# Fitting a minibinder to a ribosomal-protein-alanine acetyltransferase

Let's begin with a tryptophan, set between two prolines in a loop. It belongs to our target, the ribosomal-protein-alanine acetyltransferase from Synergistales, and it faces a two-helix minibinder of 64 residues. Every structure and outcome here comes from computation, with nothing measured at the bench.

Here is the target: MELDLCSSADLEGICSVEEQSSVSPWPREVIGADLSGDSPYLYLCARAGDRILGFGTVLRKGKTSELANLAVLPEFRRRGVGSQLLAGLAEIAESLGSLRMNLYVRESNTGAAKLYRLFGFSVLGRHTGYYADGEDALVMEASLPLRLPDDGDGGYPPPG

And here is the starting binder: MTEEERKIRVEVFFIYRYLAFLIGLLEDILEDNPNDEEAKKLKKKYEEEKKELRKKYHYLFDGQ

Co-folded model of the target and the binder:
Amino acid sequence: MELDLCSSADLEGICSVEEQSSVSPWPREVIGADLSGDSPYLYLCARAGDRILGFGTVLRKGKTSELANLAVLPEFRRRGVGSQLLAGLAEIAESLGSLRMNLYVRESNTGAAKLYRLFGFSVLGRHTGYYADGEDALVMEASLPLRLPDDGDGGYPPPG
Amino acid sequence: MTEEERKIRVEVFFIYRYLAFLIGLLEDILEDNPNDEEAKKLKKKYEEEKKELRKKYHYLFDGQ
Repeated sequence: MELDLCSSADLEGICSVEEQSSVSPWPREVIGADLSGDSPYLYLCARAGDRILGFGTVLRKGKTSELANLAVLPEFRRRGVGSQLLAGLAEIAESLGSLRMNLYVRESNTGAAKLYRLFGFSVLGRHTGYYADGEDALVMEASLPLRLPDDGDGGYPPPG
Repeated sequence: MTEEERKIRVEVFFIYRYLAFLIGLLEDILEDNPNDEEAKKLKKKYEEEKKELRKKYHYLFDGQ
């Protein structure tokens, strides 16, 4: 399995992973615009040969980068693909000048929050009523470089 | 989903992400200039606009 930056050639593979991993996938037009080269969104792909197994996306906002998406094919979850993508995105964000990475997660999603804490994320704040059903979002943040968990709890829940 | 609804989803995604980017720039400004009241006001405005978009078009973000 290799990690490298995605390019426009990866559009079909990224869309396929997104469709298989999300009930509300990002539109193809949005992903295509991101991959065209003048976007603040950076995409990292995990691949085996020609097959994209997963991808992750950060929005680089200067000193802070936001983990905006993290998606892994269902059959490749719990095999470290998500953790390698997160670590790779964090390393790239740090090399480009970010000091920290943040994300949003539902307050009720205690499992995702617990997993992100293993990587050094902690709750920075809360946005009251952020979700359409009235649920609050937790804002979680980690300093870069990320703390990585020992030996291999794989896959992460997607942010959001 | 109709073609018109799909176009709206695309536009909403671009607007939402632009707001996220602007909020990030304002956060950087406020880190260096914590007493910039105009930056605080704009950040609050954009955060509220982003929240309203997510609420109005919740089906774009459910399951994310």

The binder's first helix runs past the target's Trp26 and Val30 and on toward its Lys63, while the second lies near target Tyr130. We compare each mutant with the working design, the best binder so far, and carry its changes forward only if it does better.

## Along the first helix

Following Phe13Asp and Phe21Ile, the complex is predicted to be far less stable. Binder Phe13 normally rests against target Trp26, Pro27 and Val30, and binder Phe21 against target Pro40, but the mutant cannot be placed reliably. A carboxylate in that nonpolar patch is a plausible culprit, although we cannot separate the two changes.

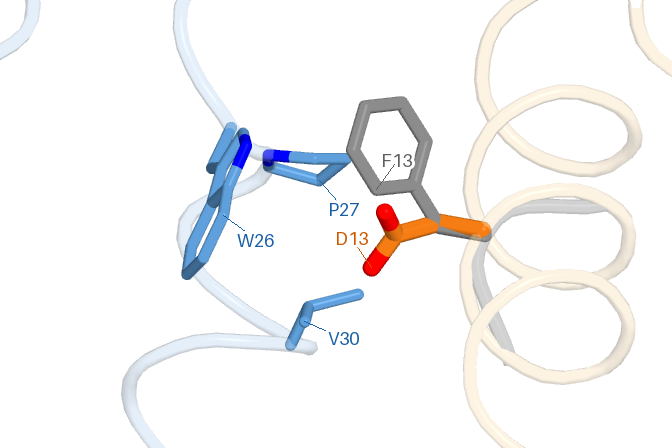
Phe13Asp, overlaid on the earlier pose, with the old side chain gray, the new one orange, and target Trp26, Pro27 and Val30 blue. These views use one predicted model apiece and draw its polar contacts as dashes; a bond that most other predictions lack is treated as absent in the text.

Per the model, Phe14Tyr with Leu60Met probably leaves recognition of the target intact. The phenylalanine touches target Val30 and Ala33, while the tyrosine keeps only Val30. On the second helix, either side chain at position 60 just grazes target Ser24, which gains a hydrogen bond from the backbone of binder Asp62.

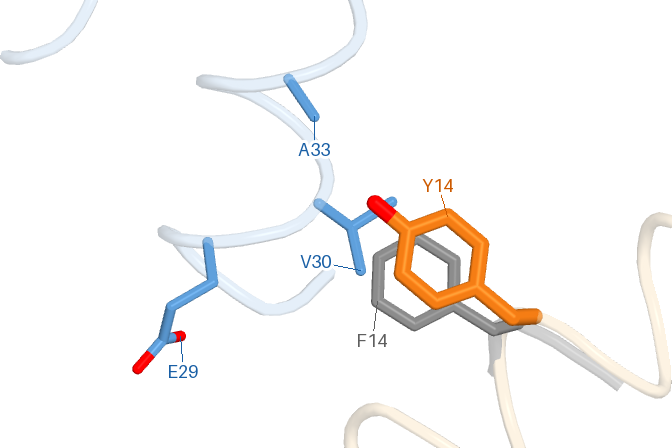
Phe14Tyr beside target Glu29, Val30 and Ala33.

For the Glu31Gln mutant, the predicted strength of binding shrinks. Binder Glu31, late in the first helix, forms a salt bridge with target Arg100. Glutamine has a similar shape without the charge, so lost attraction may be the cause, though the new pose is too uncertain to tell.

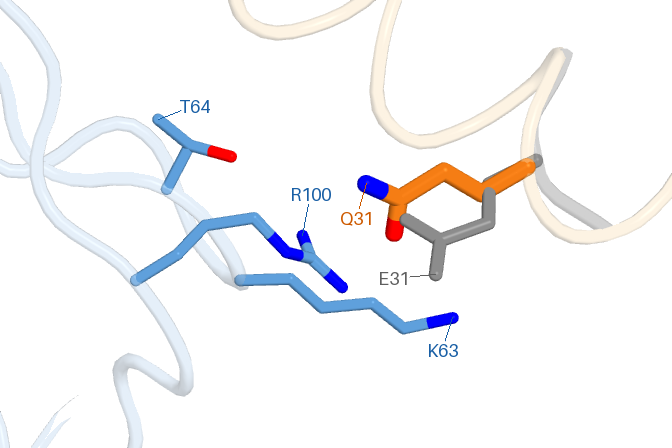
Glu31Gln, overlaid on the earlier pose, near target Lys63, Thr64 and Arg100.

Following Phe21Met and Glu47Thr, the modelled complex is about equally stable. The flexible methionine keeps the ring's contact with target Pro40 and also reaches Leu59. On the second helix, threonine gives up a marginal contact with target His127. With no net gain, we keep the starting design.

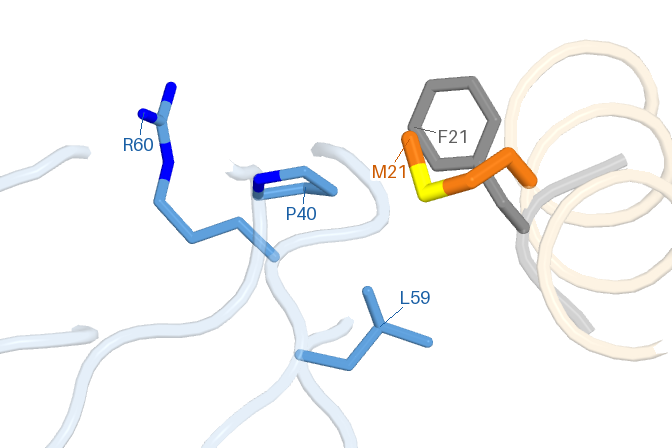
Phe21Met beside target Pro40, Leu59 and Arg60.

Per the model, Arg6Tyr probably preserves recognition. Early in the first helix, the arginine makes a salt bridge with target Glu29. Tyrosine instead leans against target Pro27 and Glu29, hydrogen bonding to that glutamate and the backbone of Arg28. It looks like an even trade.

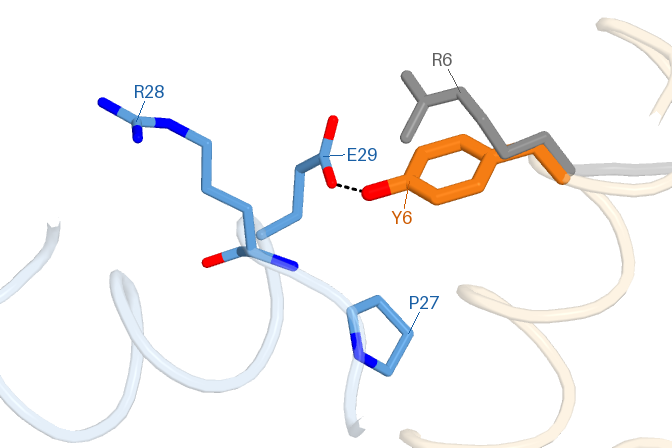
Arg6Tyr beside target Pro27, Arg28 and Glu29.

For the mutant with Glu31Phe and Lys51Val, the computed strength of binding persists. The salt bridge to target Arg100 goes, but the ring lies against that arginine and Lys63, and binder Glu27 pairs with target Lys61. Valine drops the old lysine's contacts with target Thr128 and Gly129. So position 31 can do without a charge here, perhaps because the new contacts compensate.

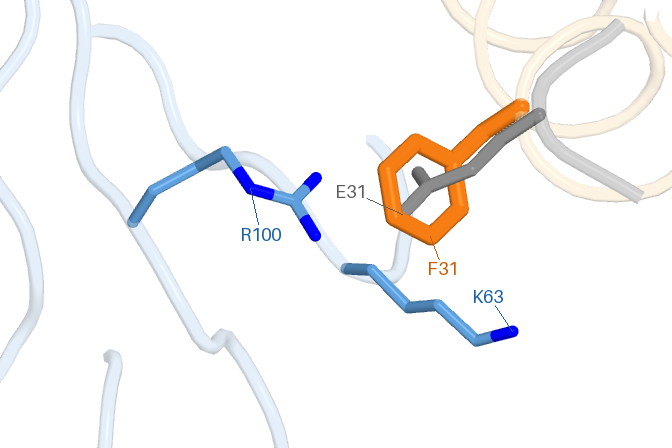
Glu31Phe beside target Lys63 and Arg100.

Following Val10Ile, the complex is expected to be about as stable as before. Both branched side chains sit against target Pro27 and Glu29, and the extra carbon finds no new partner.

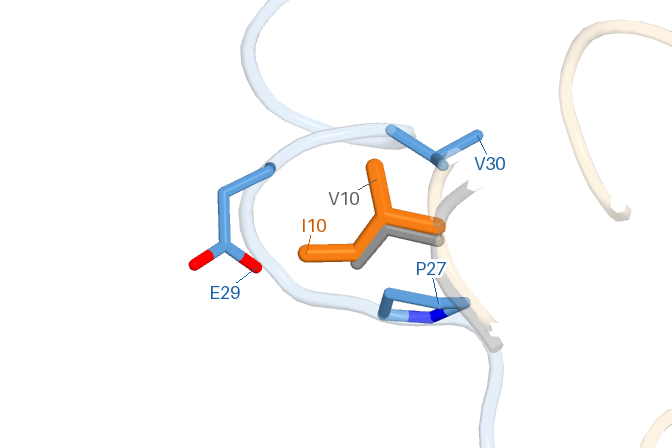
Val10Ile beside target Pro27, Glu29 and Val30.

Per the model, Arg17Asn probably impairs recognition. Midway along the first helix, the arginine lies against target Val30 and Tyr41, hydrogen bonds to that tyrosine, and forms a salt bridge with Asp34. Asparagine is uncharged and presumably too short for this job, though the mutant gives us no dependable pose to inspect.

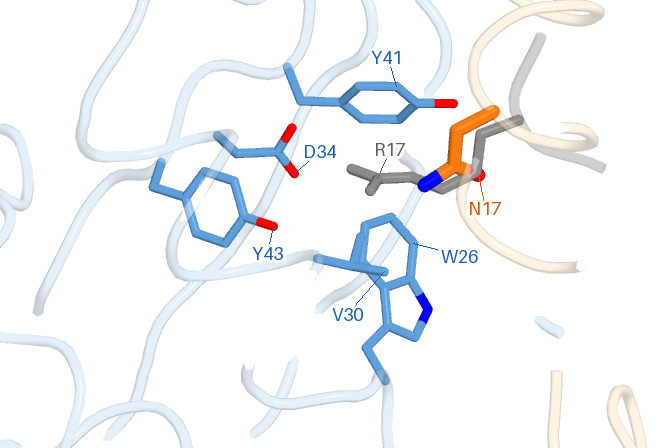
Arg17Asn among target Trp26, Val30, Asp34, Tyr41 and Tyr43.

## The binder's tail and the middle of the site

For the mutant with Leu30Ile and Gln64His, the predicted strength of binding grows. Position 30, in the first helix, has no lasting target contact before or after. Nor does the terminal glutamine, but histidine nestles against target Pro25 and Trp26 and hydrogen bonds to Glu18, Trp26 and the Ser24 backbone. That suggests a useful polar ring, although neither change is tested alone. Both enter the working design.

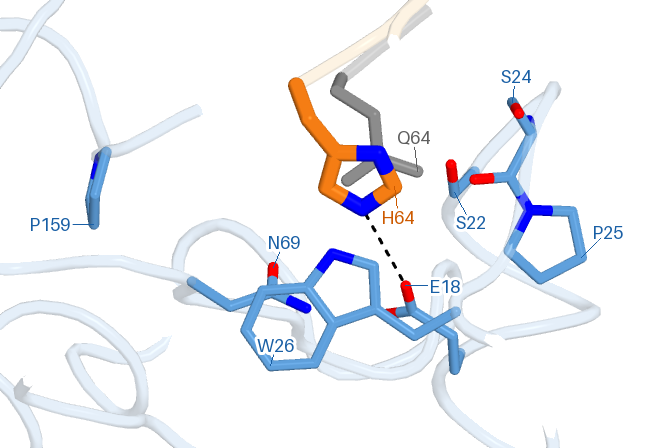
Gln64His near target Glu18, Ser24, Pro25, Trp26 and Asn69.

Following Phe21Tyr, the modelled complex is more stable. In the working design, the phenylalanine now touches target Pro40 and Leu59, and tyrosine does the same. Its hydroxyl may suit a partly exposed position, but the contacts don't explain the gain. We carry Tyr21 forward.

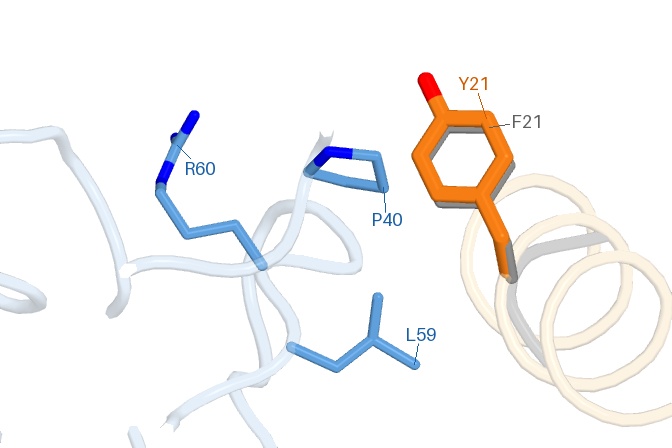
Phe21Tyr beside target Pro40, Leu59 and Arg60.

Per the model, Gly24Ala with Lys51Met probably weakens recognition. In the first helix, alanine loses the glycine's faint contact with target Lys61. In the second, methionine meets target Tyr130, where lysine only brushed Thr128. Binder Glu31 gains contact with target Lys63, but binder Tyr21 leaves target Leu59. Perhaps the first helix shifts, and either change could be responsible.

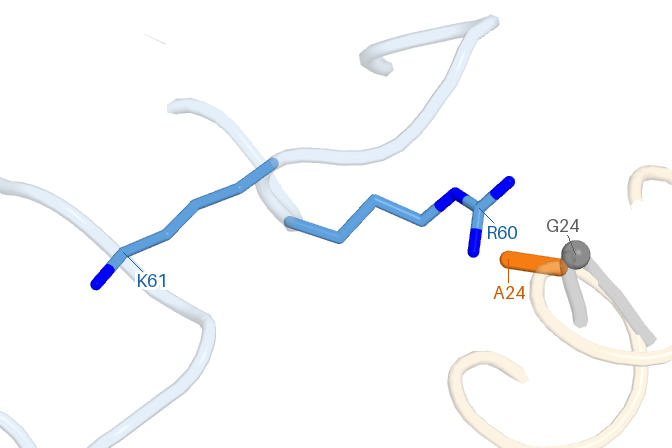
Gly24Ala near target Arg60 and Lys61.

## Around the target's Glu29 and Val30

For the Phe14Met mutant, the expected strength of binding holds. Methionine keeps the contact with target Val30 and loses Ala33, much as tyrosine did earlier. An aromatic ring seems optional here.

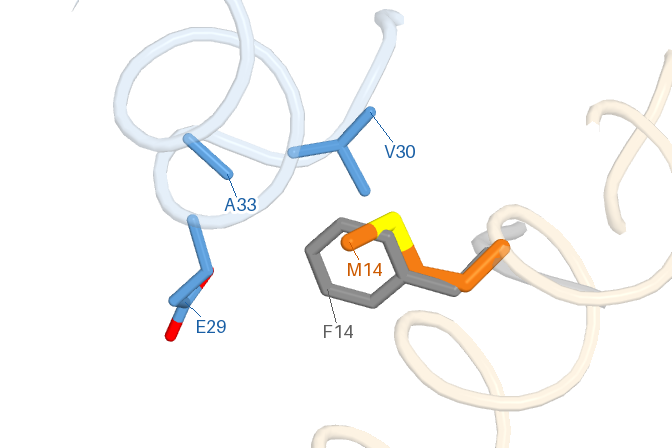
Phe14Met beside target Glu29, Val30 and Ala33.

Following Val10Met and Phe14Tyr, the predicted complex is less stable. Methionine adds target Val30 to the valine's partners, Pro27 and Glu29, while the tyrosine only skims Val30 and Ala33. The second helix gains contacts from target His127 to Gly129, but hydrogen bonds to target Tyr130 and Ser24 disappear, as does binder Tyr21's contact with target Leu59. Since Phe14Tyr was tolerated in another setting, two enlarged neighbours may be competing for room.

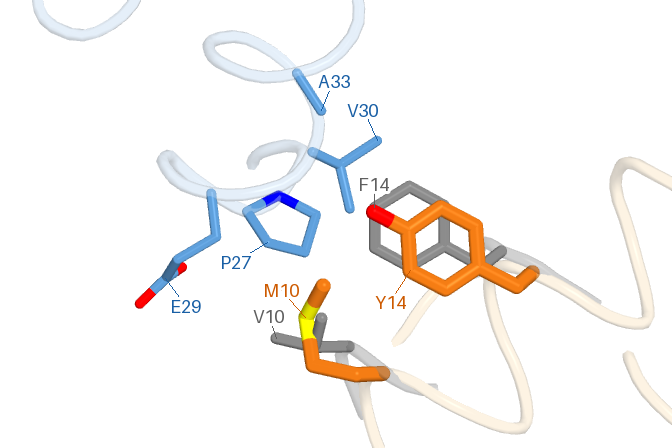
Val10Met and Phe14Tyr beside target Pro27, Glu29, Val30 and Ala33.

Per the model, Arg17Leu with Arg54Phe probably impairs recognition severely, and no trustworthy pose emerges. Leucine cannot reproduce binder Arg17's polar links to target Asp34 and Tyr41. On the second helix, Arg54 rests against target Tyr130 and donates hydrogen bonds that a phenylalanine side chain cannot supply. Both losses may contribute.

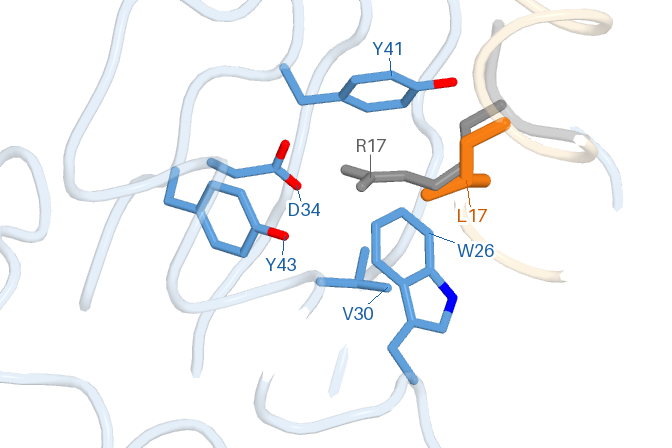
Arg17Leu among target Trp26, Val30, Asp34, Tyr41 and Tyr43.

For the mutant with Val10Glu and Lys51Glu, the computed strength of binding is about unchanged. Position 10 loses target Pro27 and puts a negative charge against Glu29, which we would expect to repel it. Position 51 trades its light touch on target Thr128 for a hydrogen bond to His127, possibly offsetting that cost.

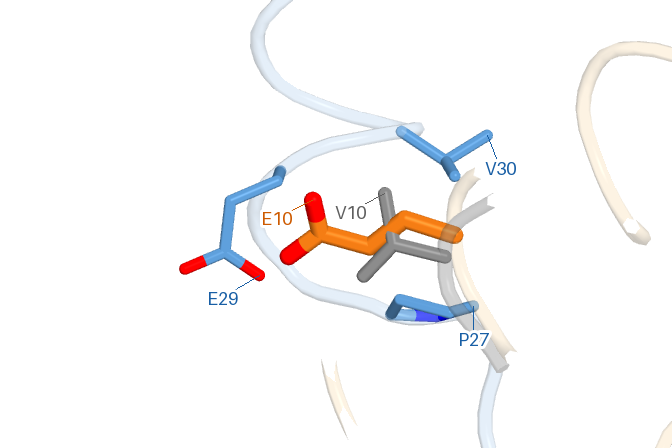
Val10Glu beside target Pro27, Glu29 and Val30.

## The ends of the binder

Following Arg6Glu and His64Val, the complex is predicted to be similarly stable. Position 6 loses its salt bridge to target Glu29. Valine abandons the histidine's contacts with target Glu18, Pro25 and Trp26, and scarcely reaches Ala132. Binder Arg54 also loses its hydrogen bonds to target Tyr130. However, binder Asp62 settles against target Tyr131 and Ala132, so a rearranged tail may make up the difference.

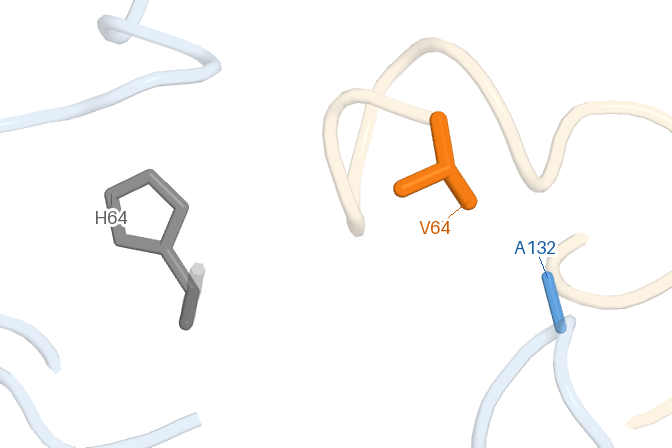
His64Val near target Ala132, with the old binder overlaid on the new pose.

Per the model, Gly63Arg probably leaves recognition as it is. Glycine hardly meets the target, whereas arginine forms a salt bridge with target Glu18 and a hydrogen bond to Asn69. Meanwhile, binder His64 lets go of target Glu18 and Trp26, so these tail residues seem to compete for one spot.

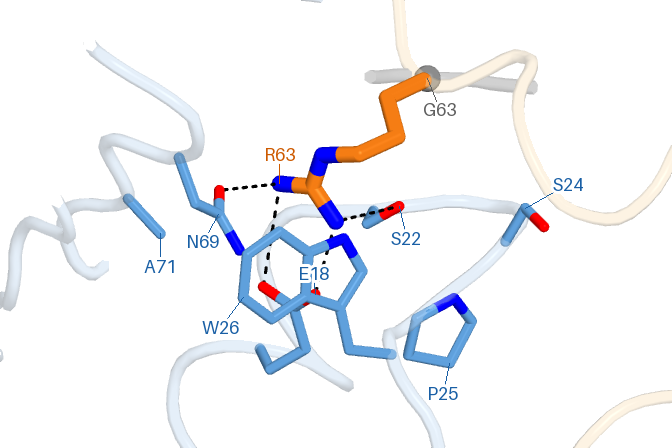
Gly63Arg near target Glu18, Ser24, Pro25, Trp26 and Asn69.

## The centre of the first helix

For the mutant with Phe13Met and Ala20Lys, the predicted strength of binding rises. Methionine keeps the ring's nonpolar contacts with target Trp26, Pro27 and Val30. Where alanine only grazed target Leu59 and Lys61, lysine lays its long chain against Leu59 and makes a salt bridge with target Glu66. That reach is an appealing explanation, but the credit belongs to the pair, and both join the working design.

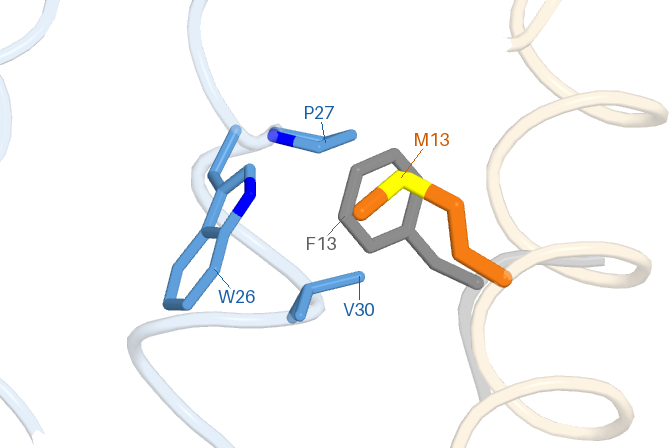
Phe13Met beside target Trp26, Pro27 and Val30.

Following Arg17Phe and Asp28Tyr, the modelled complex is far less stable, and its arrangement is uncertain. Phenylalanine has no charge to offer target Asp34. Binder Asp28 normally fits against target Gly62 and Lys63, hydrogen bonding to the lysine's backbone, and tyrosine may be too bulky there. We cannot divide the blame, but every mutant that replaces binder Arg17 fares worse.

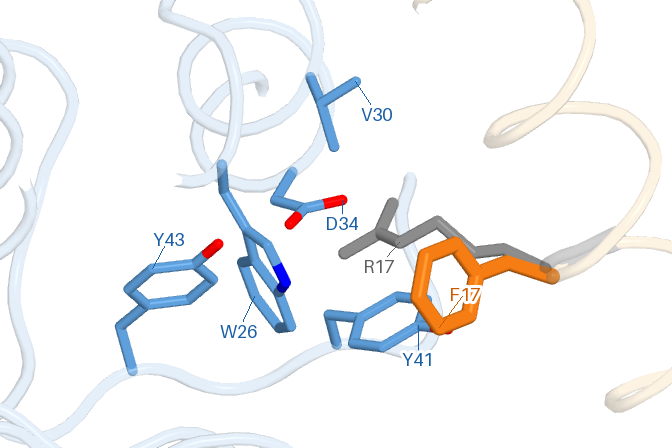
Arg17Phe, overlaid on the earlier pose, among target Trp26, Val30, Asp34, Tyr41 and Tyr43.

## What this target wants

The best design carries Phe13Met, Ala20Lys, Phe21Tyr, Leu30Ile and Gln64His. It is predicted to bind far better than the start, with a confidently modelled interface.

Here is its sequence: MTEEERKIRVEVMFIYRYLKYLIGLLEDIIEDNPNDEEAKKLKKKYEEEKKELRKKYHYLFDGH

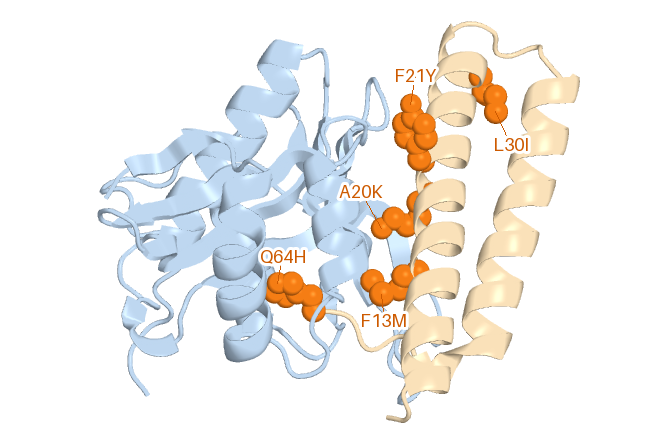
The final complex, with the target pale blue, the binder pale orange, and side chains that differ from the start as orange spheres.

The predictions favor an interface carried by the binder's first helix, with Arg17 reaching past target Val30 and Tyr41 to Asp34. Nearby, they favor nonpolar side chains at binder positions 10, 13 and 14, covering the target from Trp26 to Ala33. Further along, they favor tyrosine at 21 against target Pro40 and Leu59, the only gain traced to a single change. Lysine at 20, paired with target Glu66, is favored in company with methionine at 13.

Polar contacts line the edges. Binder Asp28 and Asp32 meet target Lys63, and binder Arg54 meets target Tyr130, while the salt bridges from binder Arg6 and Glu31 appear replaceable when other contacts form. The tail is less settled: binder His64 ends up against target Asn69, so we should not rely on its earlier contacts.

What the predictions disfavor is replacing binder Arg17, or simply neutralizing Glu31 to glutamine. More tentatively, because the changes come in pairs, they warn against aspartate at 13, enlarging 10 and 14 together, alanine at 24 with methionine at 51, and aromatic rings in place of the hydrogen-bonding side chains at 28 and 54.